# Side-chain edits to a minibinder for a class II aldolase domain

A surface rich in glycine and alanine poses a chemical problem: it offers a binder few large side chains to grip, leaving backbone and methyl groups to supply much of the contact. The site studied here, on a class II aldolase/adducin N-terminal domain-containing protein from a Dehalococcoidia bacterium, is such a surface. Every structure and binding outcome below comes from computation, and none from measurement.

Target sequence: MTSDADHNESVAGLDWRGLIEVGRDLYLTGLVTSHGGNLSLERFGGGALITRTGGMLGHLSEADLVPINGGGQRDRREDPEPSSNTAVHLAIYANQPEAKAVIHAHAVYTVAVCERWEAIDPPNVEGKRFLGRVPVLDLQVGEEALPVAEALRERRIVAVRGHGTFAWGTDIWDALRVTSALEESSQLIHLRGVTTRPPPPPA

Starting 77-residue minibinder: QRRRSRSSSSSEEKIALAILKLRLKNLQRYLREAERRLRRSGGEGGEDDRKEIDELTEEIKAVKEQIREAAAELAES

The two are predicted to dock like this:
């Protein structure tokens, strides 16, 4: 029996409104398509409040946010199915104690850049300072959880070749900052490649 | 459309259990580290470490319960 009071208790203290606002920002800035991407906040005990499968990040409501436990099970069976990336989100939380929010984005310039690179070296001052060298992983969908979590022990964001990015933050806005910073750096790399010679080989 | 879901469901359950065990392993390590810090301080100025220890202990209990539930469900499948 689901009620508004039961739903509110399962998400009490979490910034679920921030998830909705960031989802909209991701869509409006082109970091996700209409049905792409997913977001979550960590819950006590290793669970998450995560966007549902088939959700539209630009149009989220509270009903699109699914409370799950650390095993990936919904609090209530009548809740929507959580994102197909649930295991990746939970693995990040399991392996990074500072992570309180996770964003998966389809960051088009980042995906384009990582087709040619084993890592992304931001060319701009803020990208260098904030992100440092960003790992690029070659992984199959469905095999991403543990390798992504391992990469994010020492990094804020990782790119998965052909797929997108996974970033964590101390809150959802921090995760957005990380995601958007990499896309800016990646756009700059792409634009340099269009107008100049290719970048030098990695050291 | 869902031809992978039945096989994926079993694989997903195994992955979920592995993630929970990873979380428990990490939480236990963090607890030991926090306990060591508190012992080195002699208790003075260790309020943050005591708070962390309490929170980790509570979280470990929750994760152990989730592991028992997940393992039981996998065994029944």
């Amino acid at each position: 029996m689901t009620s508004d009071a039961d739903h509110n208790e399962s998400v009490a203290g979490l910034d679920w409104r921030g998830l909705i606002e960031v989802g909209r920002d991701l869509y409006l800035t082109g970091l996700v398509t209409s049905h792409g991407g997913n977001l979550s906040l960590e819950r006590f005990g290793g669970g998450a409040l995560i966007t549902r499968t088939g959700g539209m990040l630009g149009h989220l409501s509270e009903a699109d946010l699914v409370p799950i436990n650390g095993g990936g099970q919904r609090d209530r069976r009548e809740d929507p199915e959580p994102s197909s990336n649930t295991a990746v989100h939970l693995a990040i939380y399991a392996n990074q104690p500072e992570a309180k929010a996770v964003i998966h984005a389809h960051a088009v310039y980042t995906v384009a850049v990582c087709e040619r690179w084993e890592a992304i070296d931001p060319p701009n001052v803020e990208g260098k300072r904030f992100l440092g060298r960003v790992p690029v992983l070659d992984l199959q969908v469905g095999e991403e959880a543990l390798p992504v979590a391992e990469a994010l022990r020492e990094r804020r964001i990782v790119a998965v070749r052909g797929h997108g990015t996974f970033a964590w933050g101390t809150d959802i806005w921090d995760a957005l900052r990380v995601t958007s910073a990499l896309e800016e750096s990646s756009q700059l790399i792409h634009l340099r490649g269009v107008t100049t010679r290719p970048p030098p080989p990695p050291a | 459309q869902r031809r992978r879901s039945r096989s994926s469901s079993s694989s997903e359950e195994k992955i979920a259990l592995a993630i929970l065990k990873l979380r428990l392993k990490n939480l236990q390590r963090y607890l030991r580290e926090a306990e060591r810090r508190l012992r080195r301080s002699g208790g003075e100025g260790g309020e943050d470490d005591r708070k962390e220890i309490d929170e980790l202990t509570e979280e470990i209990k929750a994760v152990k319960e989730q592991i028992r539930e997940a393992a039981a469900e996998l065994a029944e499948s």

The binder's first helix lies against a target helix that includes Ala87 and Ala94, and binder Arg23 forms a salt bridge with target Glu42. Its second helix faces the target loops around Phe44 and Gly70. Each trial edits the best binder so far, called the reference, and is compared with it.

## Trial 1: L22S

L22S is predicted to be very harmful. Binder Leu22, in the first helix, rests against target Ala94 and Asn95, whereas the serine variant cannot be placed reliably. A small, polar side chain probably leaves this patch uncovered.

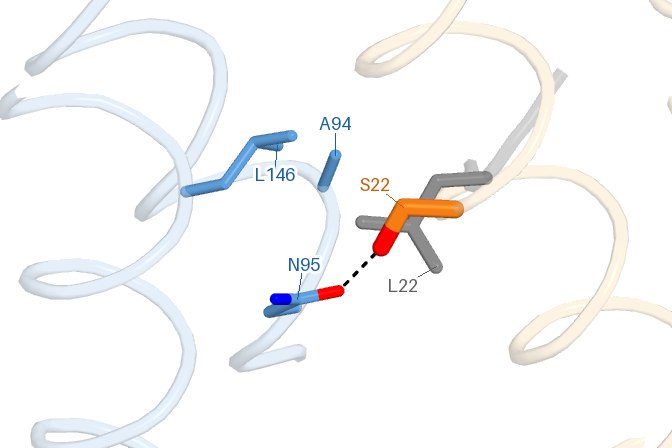
L22S near target Ala94, Asn95 and Leu146, with the old side chain gray, the new one orange and target residues blue. Each close-up shows one of several predicted models, with close polar atoms joined by dashes; the text counts only contacts that most of the models share.

## Trial 2: I19L and E73Q

Together, I19L and E73Q rank far lower. In the reference, binder Ile19 sits on target Ala87, Leu90 and Ala91, and binder Glu73 hydrogen-bonds to target Gln73. The variant yields no dependable pose, and this trial alone cannot separate the edits.

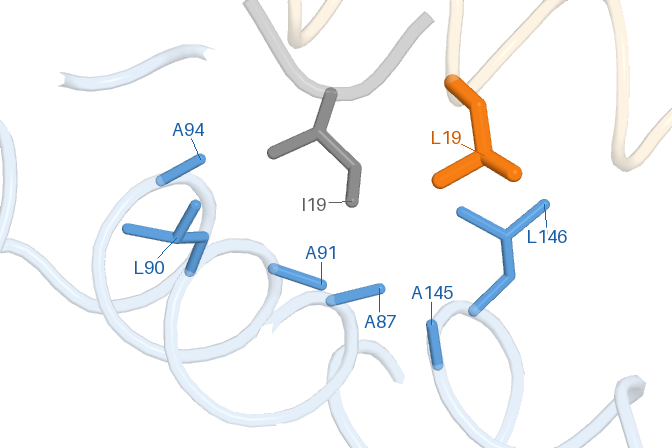
I19L near target Ala87, Leu90 and Ala91.

## Trial 3: E69D

E69D is predicted to be harmless, but brings no gain and is not kept. Neither acid at this second-helix position holds a steady target contact. Elsewhere, binder Glu59 moves away from target Glu42 and binder Val63 leaves target Gly45, with no evident net effect.

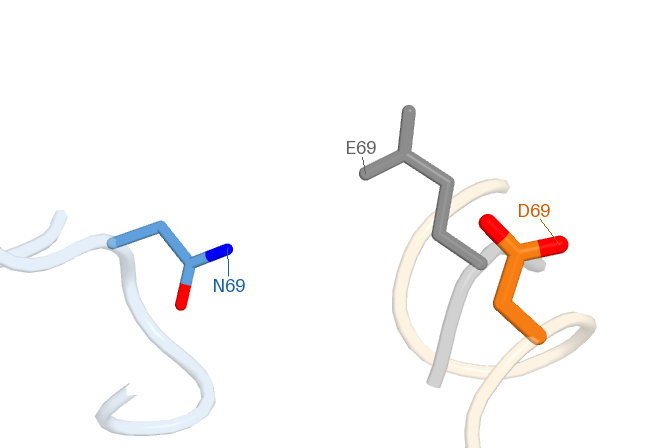
E69D near target Asn69.

## Trial 4: E55L and E59D

E55L with E59D is expected to hurt. Binder Leu55 packs against target Phe44, which Glu55 only grazes, but Asp59 gives up Glu59's packing against target Phe44 and Gly45. Binder Arg23 and Gln66 also lose hydrogen bonds to the target backbone, and Val63 loses its packing. These losses may outweigh the new nonpolar contact.

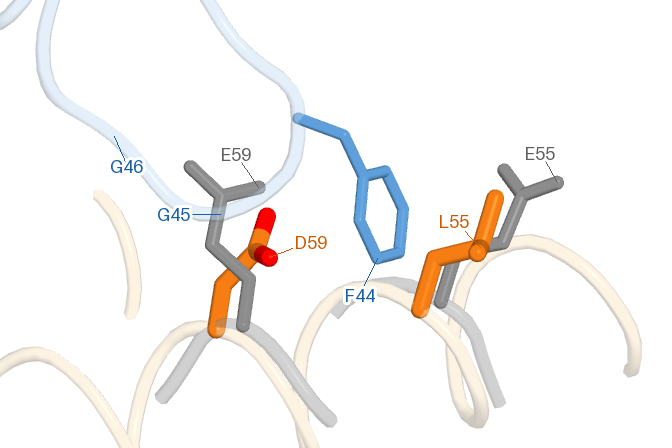
E55L and E59D near target Phe44, Gly45 and Gly46.

## Trial 5: I19L

On its own, I19L ranks far lower, so it suffices to account for trial 2. Again the complex cannot be modelled with confidence. Leucine matches isoleucine in size but branches farther from the backbone, suggesting that the target patch of Ala87, Leu90 and Ala91 selects for shape.

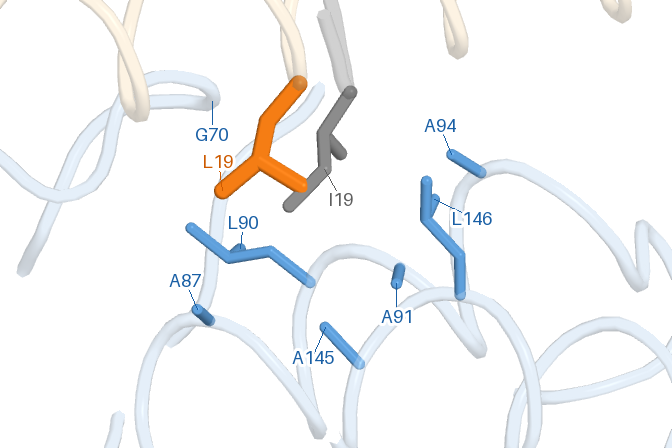
I19L with target Ala87, Leu90, Ala91 and Leu146.

## Trial 6: L20M

L20M is expected to hurt badly. Binder Leu20 covers target Gly70 and Gly71, while methionine only brushes Gly70, and the hydrogen bond from binder Glu73 to target Gln73 disappears. Compact, branched leucine may fit this loop backbone better than a flexible chain does.

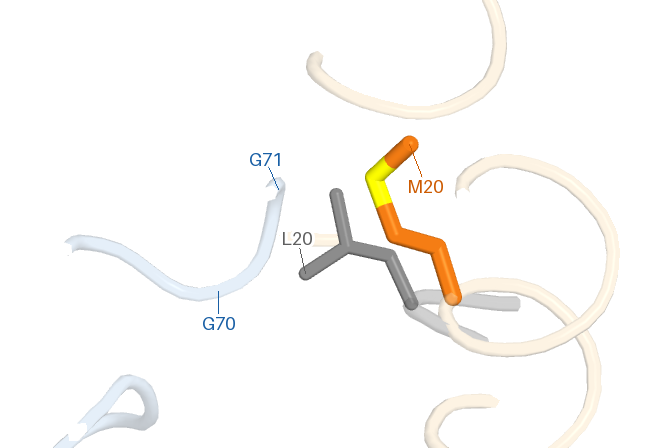
L20M near target Gly70 and Gly71.

## Trial 7: I15L and E55D

I15L with E55D is predicted to be helpful, and the variant becomes the reference. Binder Ile15 only skims target Ala87 and Gly142, whereas Leu15 settles onto Ala87. Binder position 55 stays at the fringe of target Phe44, and Val63 leaves target Gly45. Closer nonpolar packing at position 15 is a plausible cause, although neither edit is tested alone.

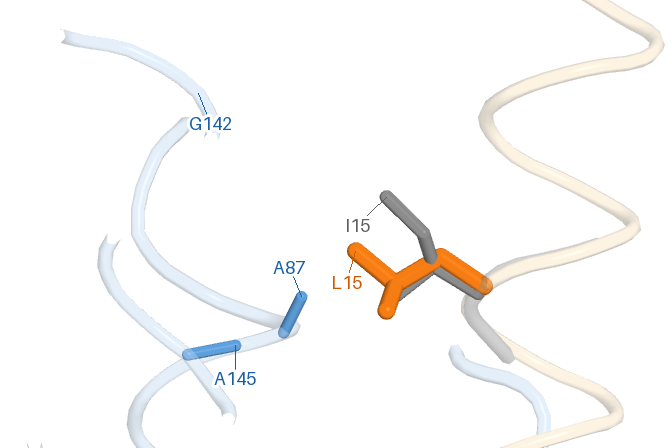
I15L near target Ala87, Gly142 and Ala145.

## Trial 8: Y30R and A70D

Y30R and A70D together rank higher, and both are carried forward. Binder Arg30 preserves tyrosine's packing against target Pro97, and binder Asp70 gains marginal contact with target Gly71 and Gln73. Target Gly45 gains a backbone hydrogen bond from binder Glu59 and packing from Val63, while binder Leu20 and Gln66 lose some contact with the target's Gly70 loop. A better hold around Gly45 may contribute, but the credit cannot be divided between the edits.

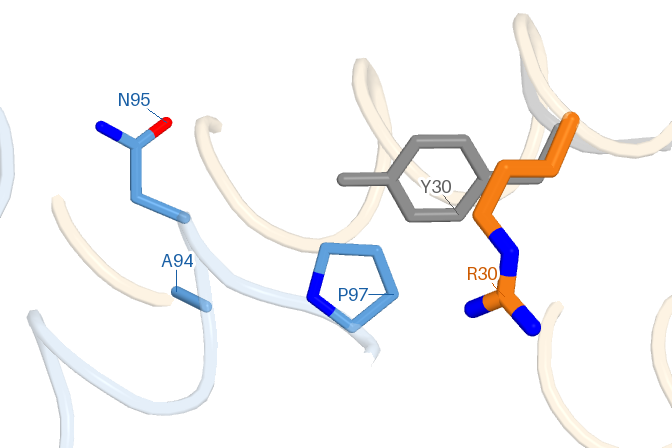
Y30R near target Ala94, Asn95 and Pro97.

## Trial 9: L20F and E73D

The pair L20F and E73D is predicted to be very harmful. Binder Phe20 reaches target Gly71 as well as Gly70, while Asp73 loses a faint contact with target Gln73. The binder shifts, and its Glu59 loses both the packing against target Phe44 and the hydrogen bond to Gly45. The ring may gain local contact at the cost of displacing the binder.

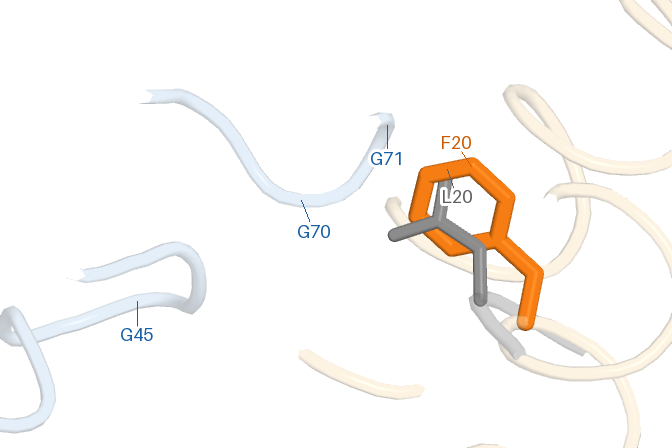
L20F near target Gly45, Gly70 and Gly71.

## Trial 10: L22F and D70E

With L22F and D70E, the design ranks far lower. Binder Phe22 leaves target Ala94 and Asn95 for Leu146, and binder Glu70 only grazes target Gln73. Binder Glu59 again loses its Phe44 packing and Gly45 hydrogen bond. Alongside L22S, this suggests that position 22 needs leucine's fit, though D70E may share the blame.

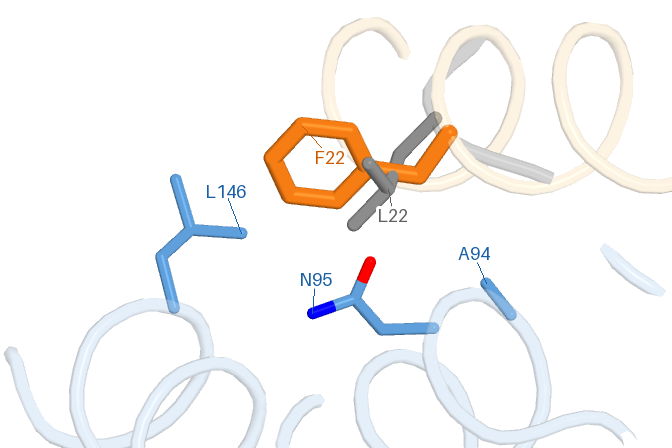
L22F near target Ala94, Asn95 and Leu146.

## Trial 11: L20W and N26D

L20W plus N26D is expected to hurt greatly, and no reliable pose emerges. Tryptophan may be too bulky where binder Leu20 meets target Gly70. Binder Asn26 hydrogen-bonds to target Asn95 and the Ala94 backbone, and aspartate lacks its amide donor. Either edit could be responsible.

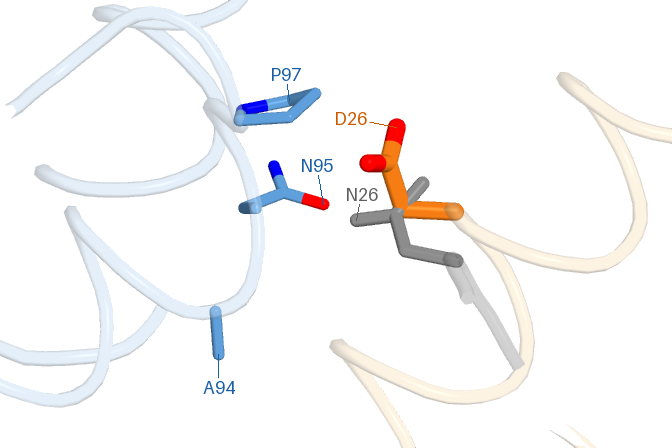
N26D near target Ala94, Asn95 and Pro97.

## Trial 12: I19S and E59Y

I19S with E59Y ranks far lower, leaving the binder's placement uncertain. Serine removes the nonpolar bulk that binder Ile19 sets against the target helix. Tyrosine removes a like charge near target Glu42, but may not reproduce binder Glu59's fit against target Phe44 and Gly45. The sensitivity of position 19 makes I19S a likely contributor, though it is not isolated.

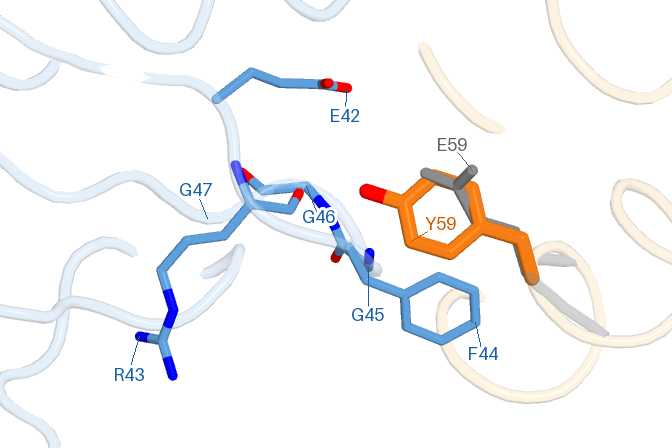
E59Y, laid onto the earlier design's pose, near target Glu42, Phe44 and Gly45.

## Trial 13: A16F

A16F is expected to help and joins the reference. Binder Ala16 reaches only target Gly71; phenylalanine keeps that contact and adds Gly72, Thr86, Ala87 and Leu90. The ring appears to fill space between the target's loop and helix, offering a broad face to backbone and nonpolar side chains alike.

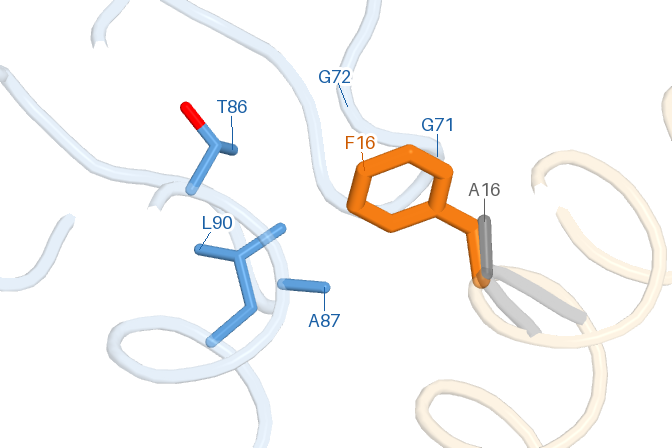
A16F near target Gly71, Gly72, Thr86, Ala87 and Leu90.

## Trial 14: E69D

Made on the current reference, E69D is again predicted to be harmless and is not kept. Binder position 69 has no lasting target contact before or after, which probably explains why side-chain length matters little.

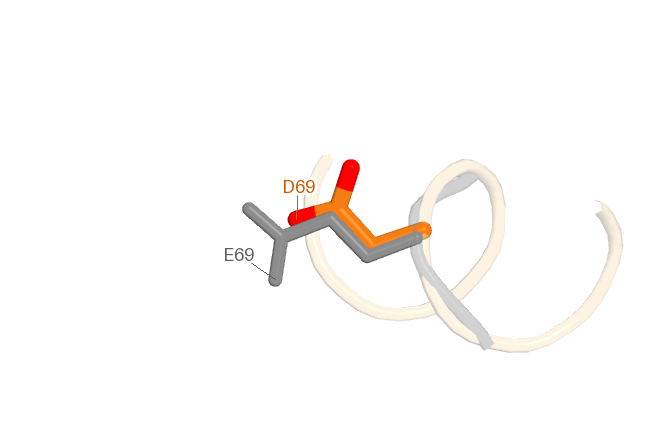
E69D, with no target residue close enough to draw.

## Trial 15: E65Q and E76A

E65Q with E76A ranks about level with the reference, which is retained. Both edits remove negative charge from the binder's second helix, at positions that engage the target steadily in neither design.

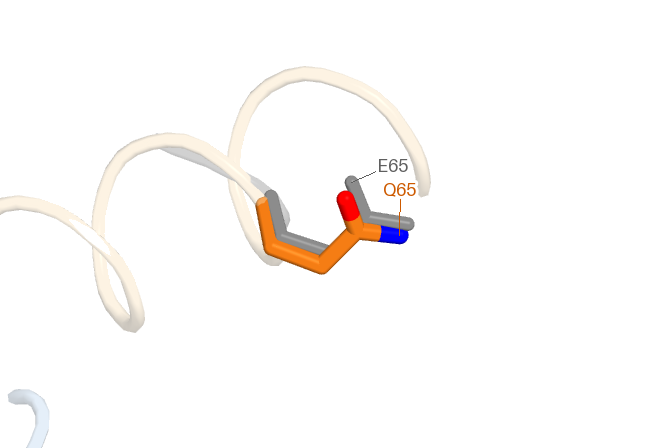
E65Q, with no target residue near enough to show.

## Trial 16: A62I and E73M

A62I and E73M are together expected neither to help nor to hurt, and are not adopted. Binder Ile62 adds target Gly45 to alanine's contact with Phe44, but neighbouring Val63 loses Gly45, perhaps an even trade. Binder Met73, like the glutamate before it, only brushes target Gln73.

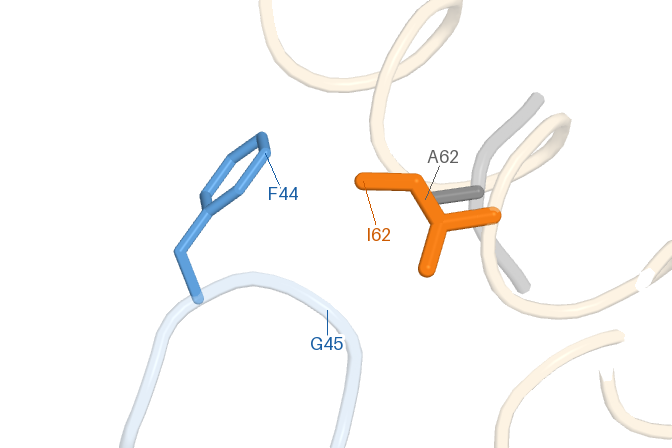
A62I near target Phe44 and Gly45.

## The design with I15L, A16F, Y30R, E55D and A70D

The best design is the reference established in trial 13. It ranks far higher than the start, and its interface is predicted with confidence.

Final sequence: QRRRSRSSSSSEEKLFLAILKLRLKNLQRRLREAERRLRRSGGEGGEDDRKEIDDLTEEIKAVKEQIREDAAELAES

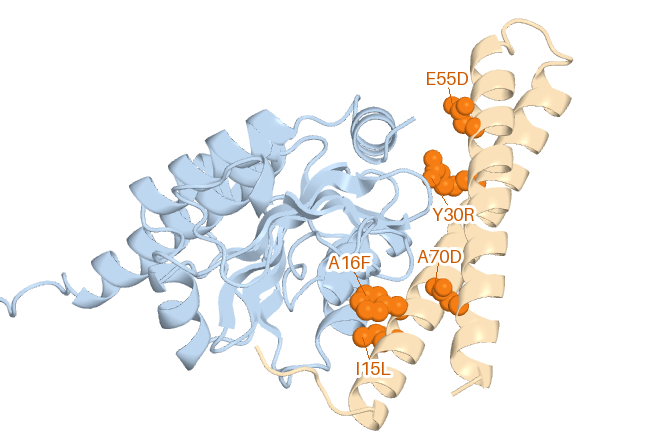
The final complex, with the target pale blue, the binder pale orange and side chains that differ from the start as orange spheres.

The predictions favor a closely fitted nonpolar face on the binder's first helix. Leu15 meets target Ala87, Ala145 and Leu146, while aromatic Phe16 spans the target's glycine loop and adjacent helix. Beta-branched Ile19 covers target Ala87, Leu90 and Ala91, Leu20 lies on target Gly70, and Leu22 on target Ala94 and Asn95.

Around this core, binder Arg23, never edited, keeps its salt bridge with target Glu42, and Arg30 rests on target Pro97. On the second helix, Glu58, Glu59, Ala62 and Val63 hold target Phe44 and Gly45. Glu59 supplies packing and a backbone hydrogen bond despite the nearby like charge, and both variants that replace it rank lower, though each carries another edit.

The predictions argue against reshaping binder positions 19, 20 and 22, even conservatively, and against local gains that loosen the hold on the target's Phe44 loop. The edits tried at binder positions 65, 69 and 76 make little difference. Added bulk is favored where there appears to be room for it, as at position 16.